Side-chain requirements for a minibinder against a bdelloid peptidyl-tRNA hydrolase

A protein surface that mixes carboxylates with aliphatic and aromatic side chains poses two problems at once: a partner must cover the nonpolar groups while compensating any charged group that it deprives of water. The site considered here, on peptidyl-tRNA hydrolase from Bdelloidea, is such a surface, and its partner is a 69-residue minibinder with two helices. All structures and outcomes below are computed from a structural model and, though plausible, have not been verified by measurement.

Target sequence: MSTNDSKSASSLIDTSPIVQYILLRGDLKKSKSYNDGALIAQACHACSAILFKTLDDVYTVNYLNDTANMHKIILNVPTEDELIQAHKTLTEGDIQHYLWLEKPENIKTCIAVKPYVKSDVENYFKQYKLYR

Starting binder sequence: DRARAERLRREIRRYERLQRRAVRQYLAAQRAGASGEVIGRLQGRTQRLAEEVRQRLRALPPTPARLRQ

Structure prediction before any mutation:
């Protein structure tokens, strides 16, 4: 018999996926200092940091073990001040995340959120548009 | 309501710590080759503790943007 307990698994399966929210500054692409590769690197930095810091978290473990469904939602945060406000709001809500500080410029560029069930945390992110 | 929000945040932090400890125990048991029964109990504990966090996250809406602290 396999490890499949279909009734128990069915009753525990949330229809909302486990996702990772990423808040990336939208104003950086207007800067000549940030081409597409540099912007992608900001998201990669923040994601790497939060995943490493939460390797002992059940949602990070489940997210990383399910490579077919490692969904990320990349949102536009227009300015550094709004990114800092997002950091404050997430901290006050005890939503685990990592705010990336890019050196040598010393600017905050990206937030990567720990993996969560989407429906549990989505209200923190509904105000933001998809990054384009 | 402020006192309730602070209590929920403390509980979220507490259950997050317990859940992460349970995950470490589960992972250590896997590396040590523990029985499927032991592994299953440890995994179940991680899921139950994660559910305590989920319940409290749903009860604690985001801080309104108008708070300027």
């Amino acid at each position: 018999m396999s490890t499949n307990d279909s009734k128990s698994a069915s009753s525990l399966i949330d229809t909302s996926p486990i996702v990772q929210y990423i808040l990336l500054r939208g104003d950086l692409k207007k800067s000549k200092s940030y081409n597409d590769g540099a912007l992608i690197a900001q998201a990669c930095h923040a994601c790497s940091a939060i995943l490493f810091k939460t390797l002992d978290d059940v949602y990070t473990v489940n997210y990383l073990n399910d490579t077919a469904n490692m969904h990320k939602i990349i949102l536009n945060v227009p300015t550094e001040d709004e990114l800092i406000q997002a950091h404050k709001t997430l901290t006050e809500g005890d939503i685990q995340h990592y705010l990336w500080l890019e050196k040598p410029e010393n600017i905050k560029t990206c937030i990567a959120v720990k993996p969560y069930v989407k429906s549990d945390v989505e209200n923190y992110f509904k105000q933001y548009k998809l990054y384009r | 309501d402020r006192a309730r929000a602070e209590r929920l945040r403390r509980e979220i932090r507490r259950y997050e710590r317990l859940q992460r400890r349970a995950v470490r125990q589960y992972l250590a048991a896997q590396r040590a080759g523990a029985s499927g029964e032991v592994i299953g109990r440890l995994q179940g504990r991680t899921q139950r503790l994660a559910e305590e966090v989920r319940q409290r996250l749903r009860a604690l809406p985001p801080t309104p943007a108008r708070l300027r602290q």

At the outset, the binder's first helix faces target Asp56, Asp57, Val58, Glu92, Asp94 and Gln96. Its second helix runs past target Tyr59, Tyr116, Asp120 and Tyr124. Each trial edits the working design, meaning the best so far, and is judged against it.

1. On this prediction, Ala50Glu would make binding weaker. Binder Ala50, in the second helix, rests against target Tyr59, whereas the glutamate variant cannot be placed reliably on the target. A larger, charged group may be ill suited to a contact made by a methyl. Alanine stays.

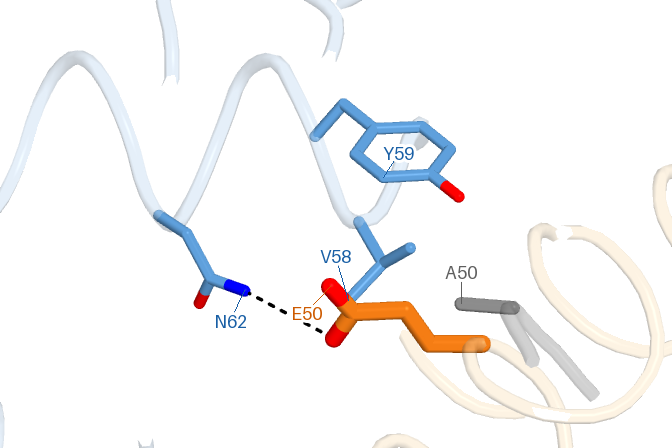
Ala50Glu beside target Val58, Tyr59 and Asn62, with the old side chain gray, the new one orange and target residues blue. Only one of the repeated predictions is pictured each time, with dashes for its possible hydrogen bonds; some don't hold up in repeat predictions, and the text doesn't count them.

2. If the binder is given Thr46Lys/Ala50Arg, it will likely bind the target worse. Binder Thr46 only grazes target Val58, one helical turn from the Ala50 contact, and with both replaced the model finds no dependable arrangement. Both charges have now fared poorly at position 50, suggesting a limit on size or polarity, although the lysine could be responsible here.

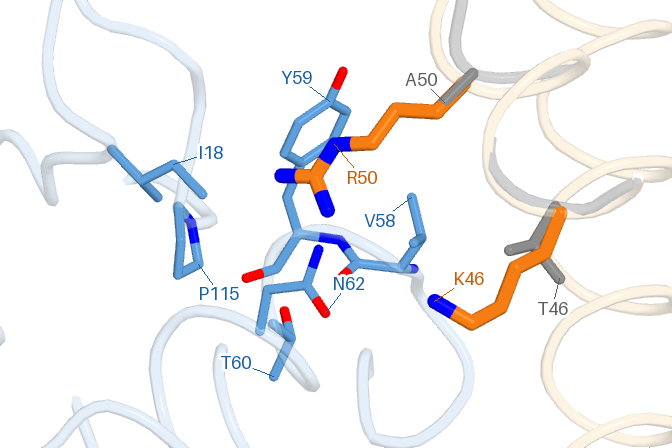
Thr46Lys/Ala50Arg, overlaid on the earlier pose, near target Val58, Tyr59 and Asn62.

3. With Pro61Ala, predicted binding gets far better. Binder Pro61, late in the second helix, scarcely reaches target Tyr124, but alanine settles against it. The binder also shifts, bringing its Arg9 and Ile12 against target Asp94 and its Thr46 against target Val58. Proline lacks the amide hydrogen that a regular helix uses, so its removal may let the whole binder seat better. This variant becomes the working design.

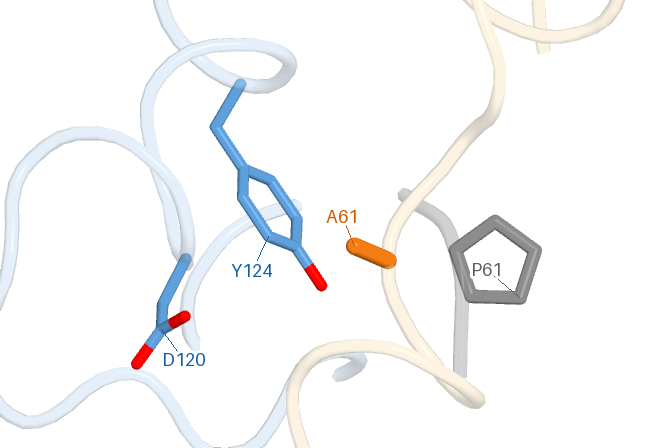
Pro61Ala beside target Asp120 and Tyr124.

4. Engineered into the working design, Arg54Trp is predicted to loosen binding greatly. Binder Arg54, in the second helix, forms salt bridges with target Asp14 and Asp120 and lies against target Tyr59 and Val117. Tryptophan offers nonpolar surface but no positive charge, which may be why no reliable complex emerges.

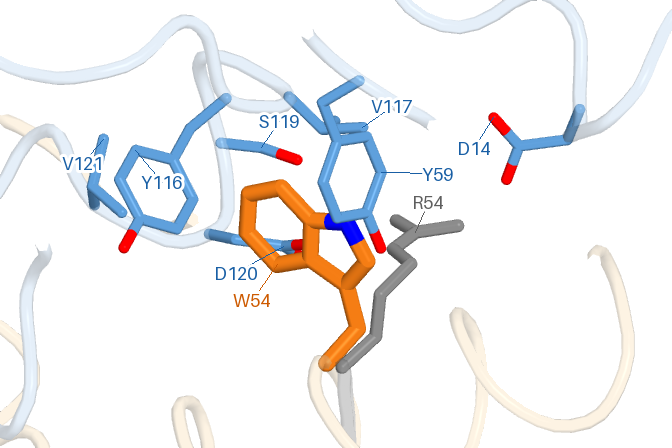
Arg54Trp, overlaid on the earlier pose, among target Asp14, Tyr59, Val117 and Asp120.

5. In the model, Arg9Ser/Arg54Leu would make binding much weaker. Binder Arg9, in the first helix, hydrogen-bonds to the backbone of target Glu92 and touches target Asp94. Serine is much shorter, and leucine cannot supply the salt bridges of binder Arg54. The variant's placement is uncertain, and the two effects cannot be separated.

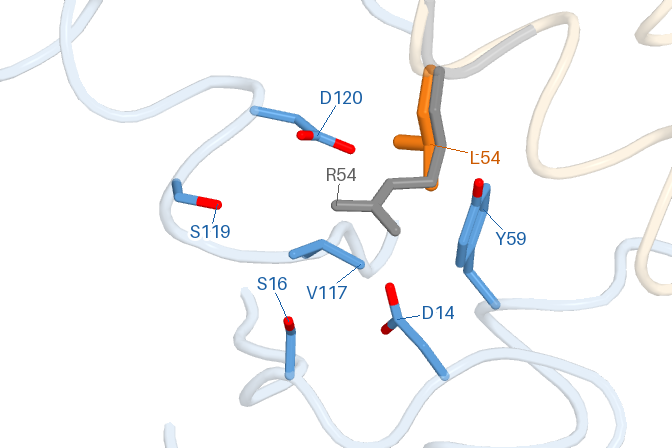
Arg54Leu, overlaid on the earlier pose, among target Asp14, Tyr59, Val117 and Asp120.

6. Given Ile12Leu, the binder is expected to bind worse. Its Ile12, in the first helix, sits against target Asp94, while leucine only brushes target Gly93 and Asp94. Binder Arg13 gains packing against that aspartate, but binder Arg9, Thr46 and Leu60 lose theirs against target Asp94, Val58 and Gly93, respectively. Since the two side chains are isomers, shape appears to matter here.

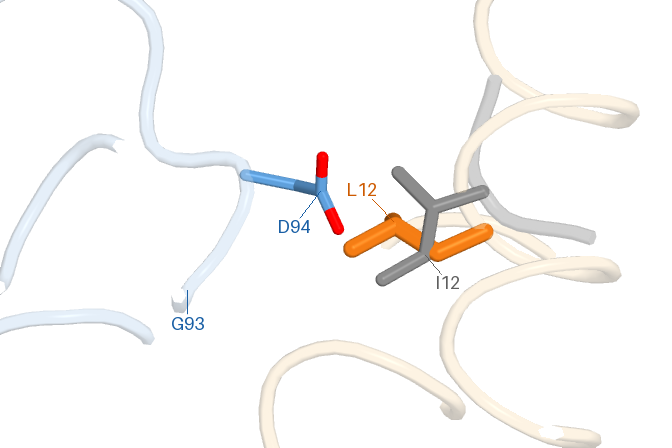
Ile12Leu beside target Gly93 and Asp94.

7. When it comes to Arg9Lys, modelled binding gets worse. Lysine still touches target Asp94 and exchanges the backbone hydrogen bond to target Glu92 for a salt bridge with that residue. However, binder Ile12, Thr46 and Ala61 lose the packing acquired in trial 3. Keeping the charge is apparently insufficient without arginine's reach and hydrogen-bonding geometry.

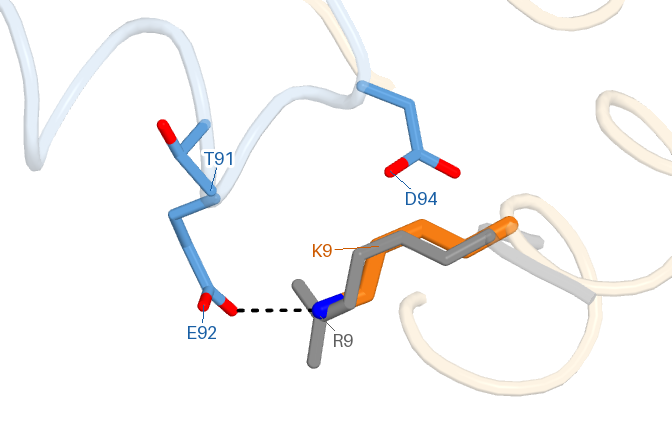
Arg9Lys beside target Thr91, Glu92 and Asp94.

8. Introduced into the working design, Gln19Ala loosens predicted binding. Binder Gln19, in the first helix, hydrogen-bonds to target Asp57 and to the backbone of target Val58, against which it also rests. Alanine makes no lasting contact, and neighbouring binder Arg20 loses its bonds to target Asp56 and Gln96. The glutamine may therefore steady a wider polar network.

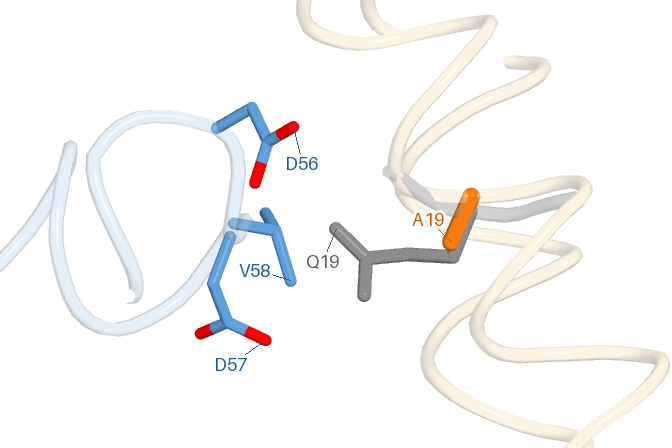
Gln19Ala beside target Asp56, Asp57 and Val58.

9. On this prediction, Arg9Asp/Pro64Arg would make binding far weaker. Near the binder's C terminus, Pro64 skims target Asn123, whereas arginine pairs with target Asp94. Aspartate at binder position 9 holds no contact, perhaps because nearby target carboxylates repel it. The binder moves, gaining contacts with target Val58 and Val61, while its Ile12 and Arg13 lose their hold on target Asp94 and its Glu16 no longer bonds to target Gln96. Neither edit can be blamed alone.

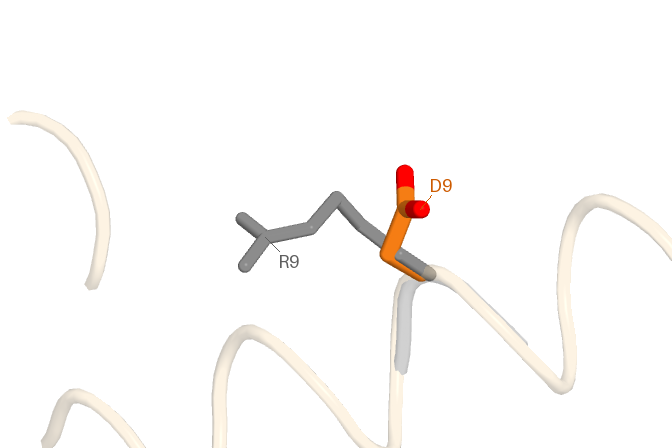
Arg9Asp, with the old binder overlaid on the new pose and no target residue near enough to draw.

10. If the binder is given Leu57Tyr, it is predicted to bind far worse. Binder Leu57, in the second helix, lies against target Tyr116, but the replacement makes only glancing contact with target Asp94. The binder again shifts to touch target Val58 and Val61 at new points, and its Arg9 and Ile12 lose their contacts. The bulky, rigid ring probably cannot fit where leucine does.

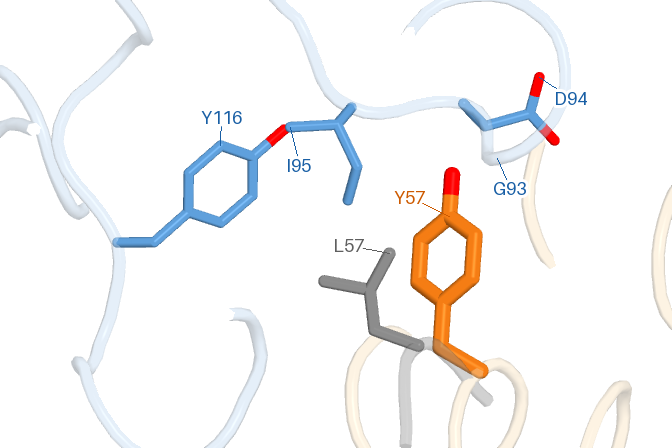
Leu57Tyr among target Gly93, Asp94, Ile95 and Tyr116.

11. With Arg24Gln, computed binding gets worse. Binder Arg24, in the first helix, leans on target Asp56 and forms a salt bridge with it. Glutamine makes only a hydrogen bond there, and binder Gln19 loses its bond to target Asp57. A neutral donor seems an incomplete substitute for a cation beside these aspartates.

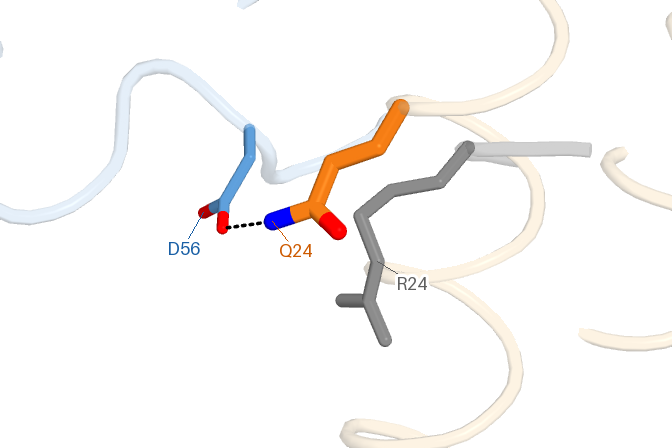
Arg24Gln beside target Asp56.

12. Built into the working design, Arg54Ala/Leu67Phe is expected to loosen binding severely. Alanine cannot form the salt bridges of binder Arg54, while binder Leu67, at the end of the second helix, has only marginal contact with target Asn123 and Tyr124 to lose. No trustworthy arrangement is found. The result agrees with trial 4, though the phenylalanine may contribute.

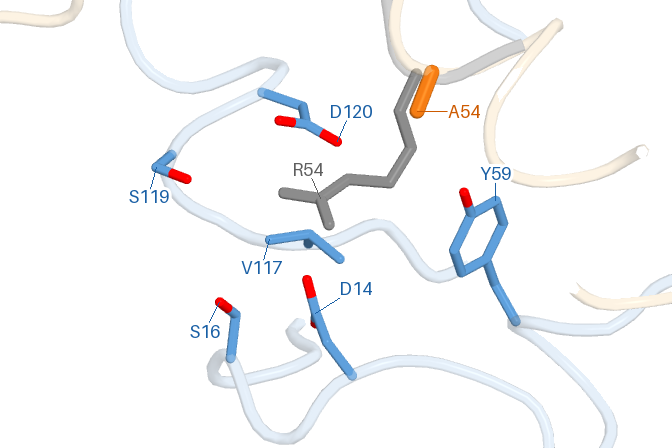
Arg54Ala, overlaid on the earlier pose, among target Asp14, Tyr59, Val117 and Asp120.

13. According to the model, Arg13Ile would make binding much weaker. Binder Arg13, in the first helix, forms a salt bridge with target Asp94, whereas isoleucine finds no stable partner. The binder shifts, and its Ile12 and Thr46 come away from target Asp94 and Val58. The ion pair may help hold both helices in position.

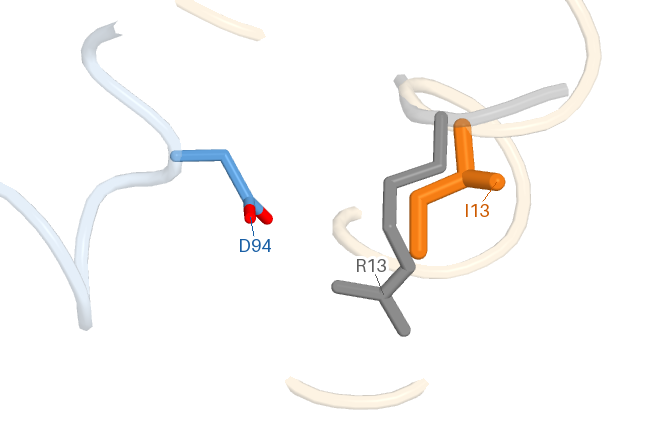
Arg13Ile beside target Asp94.

14. Given Val23Arg, the binder is expected to bind far worse. Its Val23, in the first helix, nestles against target Asp56 and Val58, but arginine reaches target Val61 instead. Binder Gln19, Arg20 and Arg24 each lose a contact. Despite the acidic surroundings, this position seems to need a compact side chain.

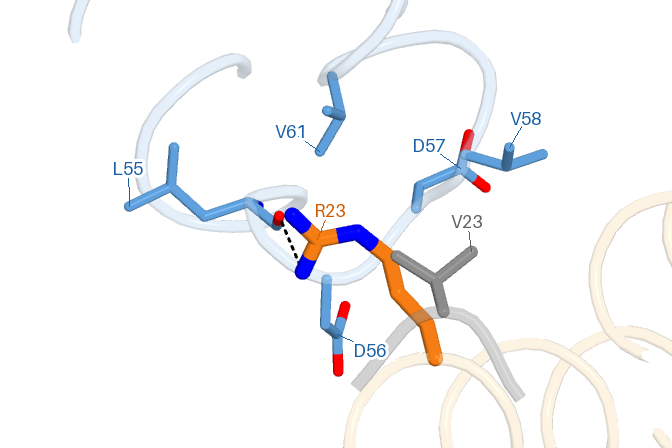
Val23Arg among target Asp56, Asp57, Val58 and Val61.

15. As for Leu67Met, predicted binding stays about where it was. A faint contact with target Asn123 and Tyr124 gives way to an equally faint one with target Gln127, as might be expected at the rim of an interface. The working design keeps leucine.

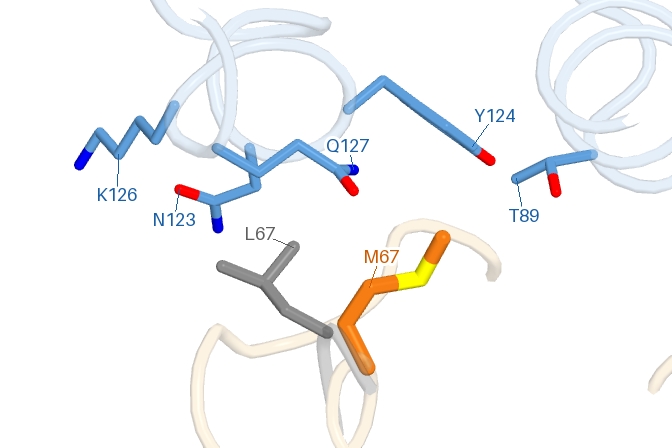
Leu67Met near target Asn123, Tyr124 and Gln127.

16. Engineered into the working design, Thr46Val/Pro62Ala tightens predicted binding. Valine preserves threonine's contact with target Val58, replacing a hydroxyl with a methyl that may better suit this nonpolar neighbour. Alanine gives up binder Pro62's packing against target Tyr124 and its backbone hydrogen bond to target Asn123. Binder Leu57 gains packing against target Asp94, while binder Arg58 loses packing against target Asp120. These contacts do not clearly explain the gain, and neither edit is tested alone. Both are carried forward.

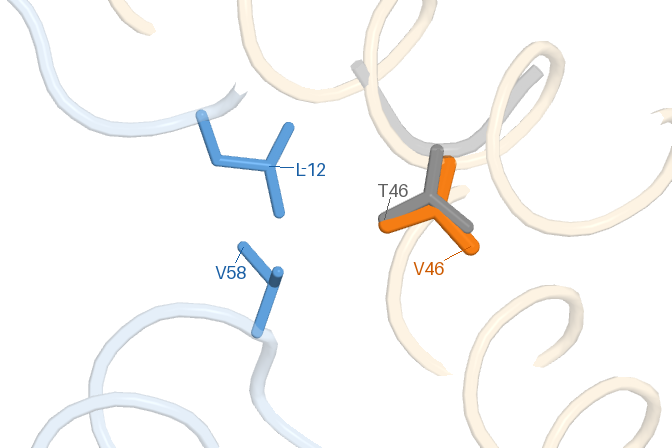
Thr46Val beside target Leu12 and Val58.

17. On this prediction, Pro64Asn would make binding stronger. Binder Pro64 now has no persistent contact, whereas asparagine hydrogen-bonds to the backbone of target Glu92. Binder Gln47 also meets target Ile13. These gains, perhaps aided by a less constrained backbone, appear to outweigh the lost packing of binder Arg54 and Leu57 against target Asp120 and Tyr116, and the lost salt bridge from binder Arg58 to target Asp120. The edit is kept.

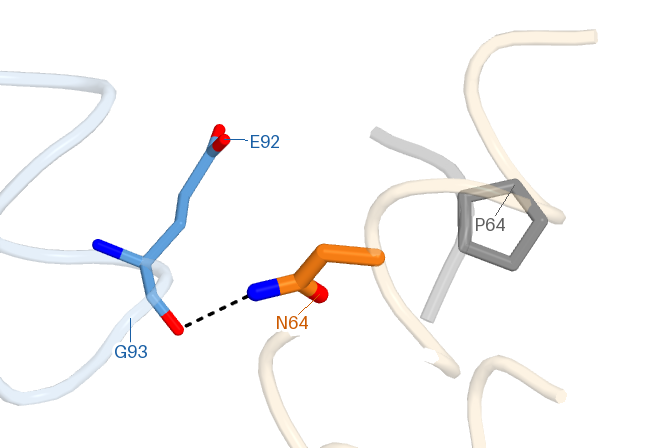
Pro64Asn beside target Glu92 and Gly93.

The best design overall carries Thr46Val/Pro61Ala/Pro62Ala/Pro64Asn. It is predicted to bind far better than the starting design, and its interface is modelled with confidence.

Final binder sequence: DRARAERLRREIRRYERLQRRAVRQYLAAQRAGASGEVIGRLQGRVQRLAEEVRQRLRALAATNARLRQ

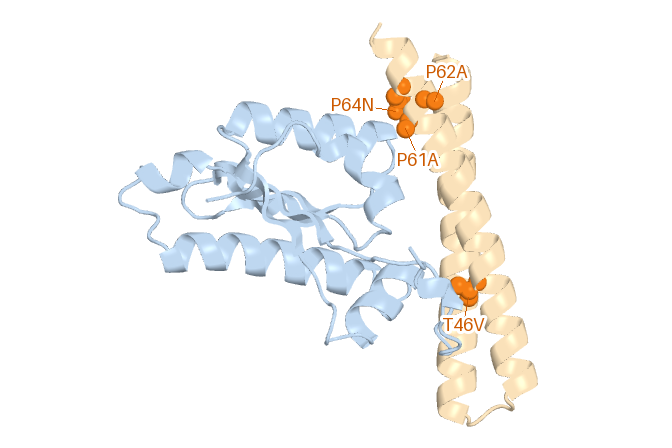
The final complex, with the target pale blue, the binder pale orange and side chains that differ from the start as orange spheres.

Against this target, the predictions favor arginines at particular places: binder Arg54 at target Asp120, binder Arg24 (alongside Arg20) at target Asp56, and binder Arg9 at the backbone of target Glu92. Binder Arg13 is also strongly preferred to isoleucine, although its salt bridge is absent from the final interface. Amide side chains suit binder positions 19 and 64, where they bond to the target's backbone.

Between these polar anchors, the predictions favor aliphatic residues of well-matched shape, namely binder Ile12, Val23, Ala50 and Leu57, with alanine in place of proline at position 61. Binder Val46 and Ala62 are supported only as a pair. The predictions disfavor replacing the anchoring arginines, even with lysine at position 9, placing long charged side chains at positions 23 or 50, and introducing tyrosine at position 57.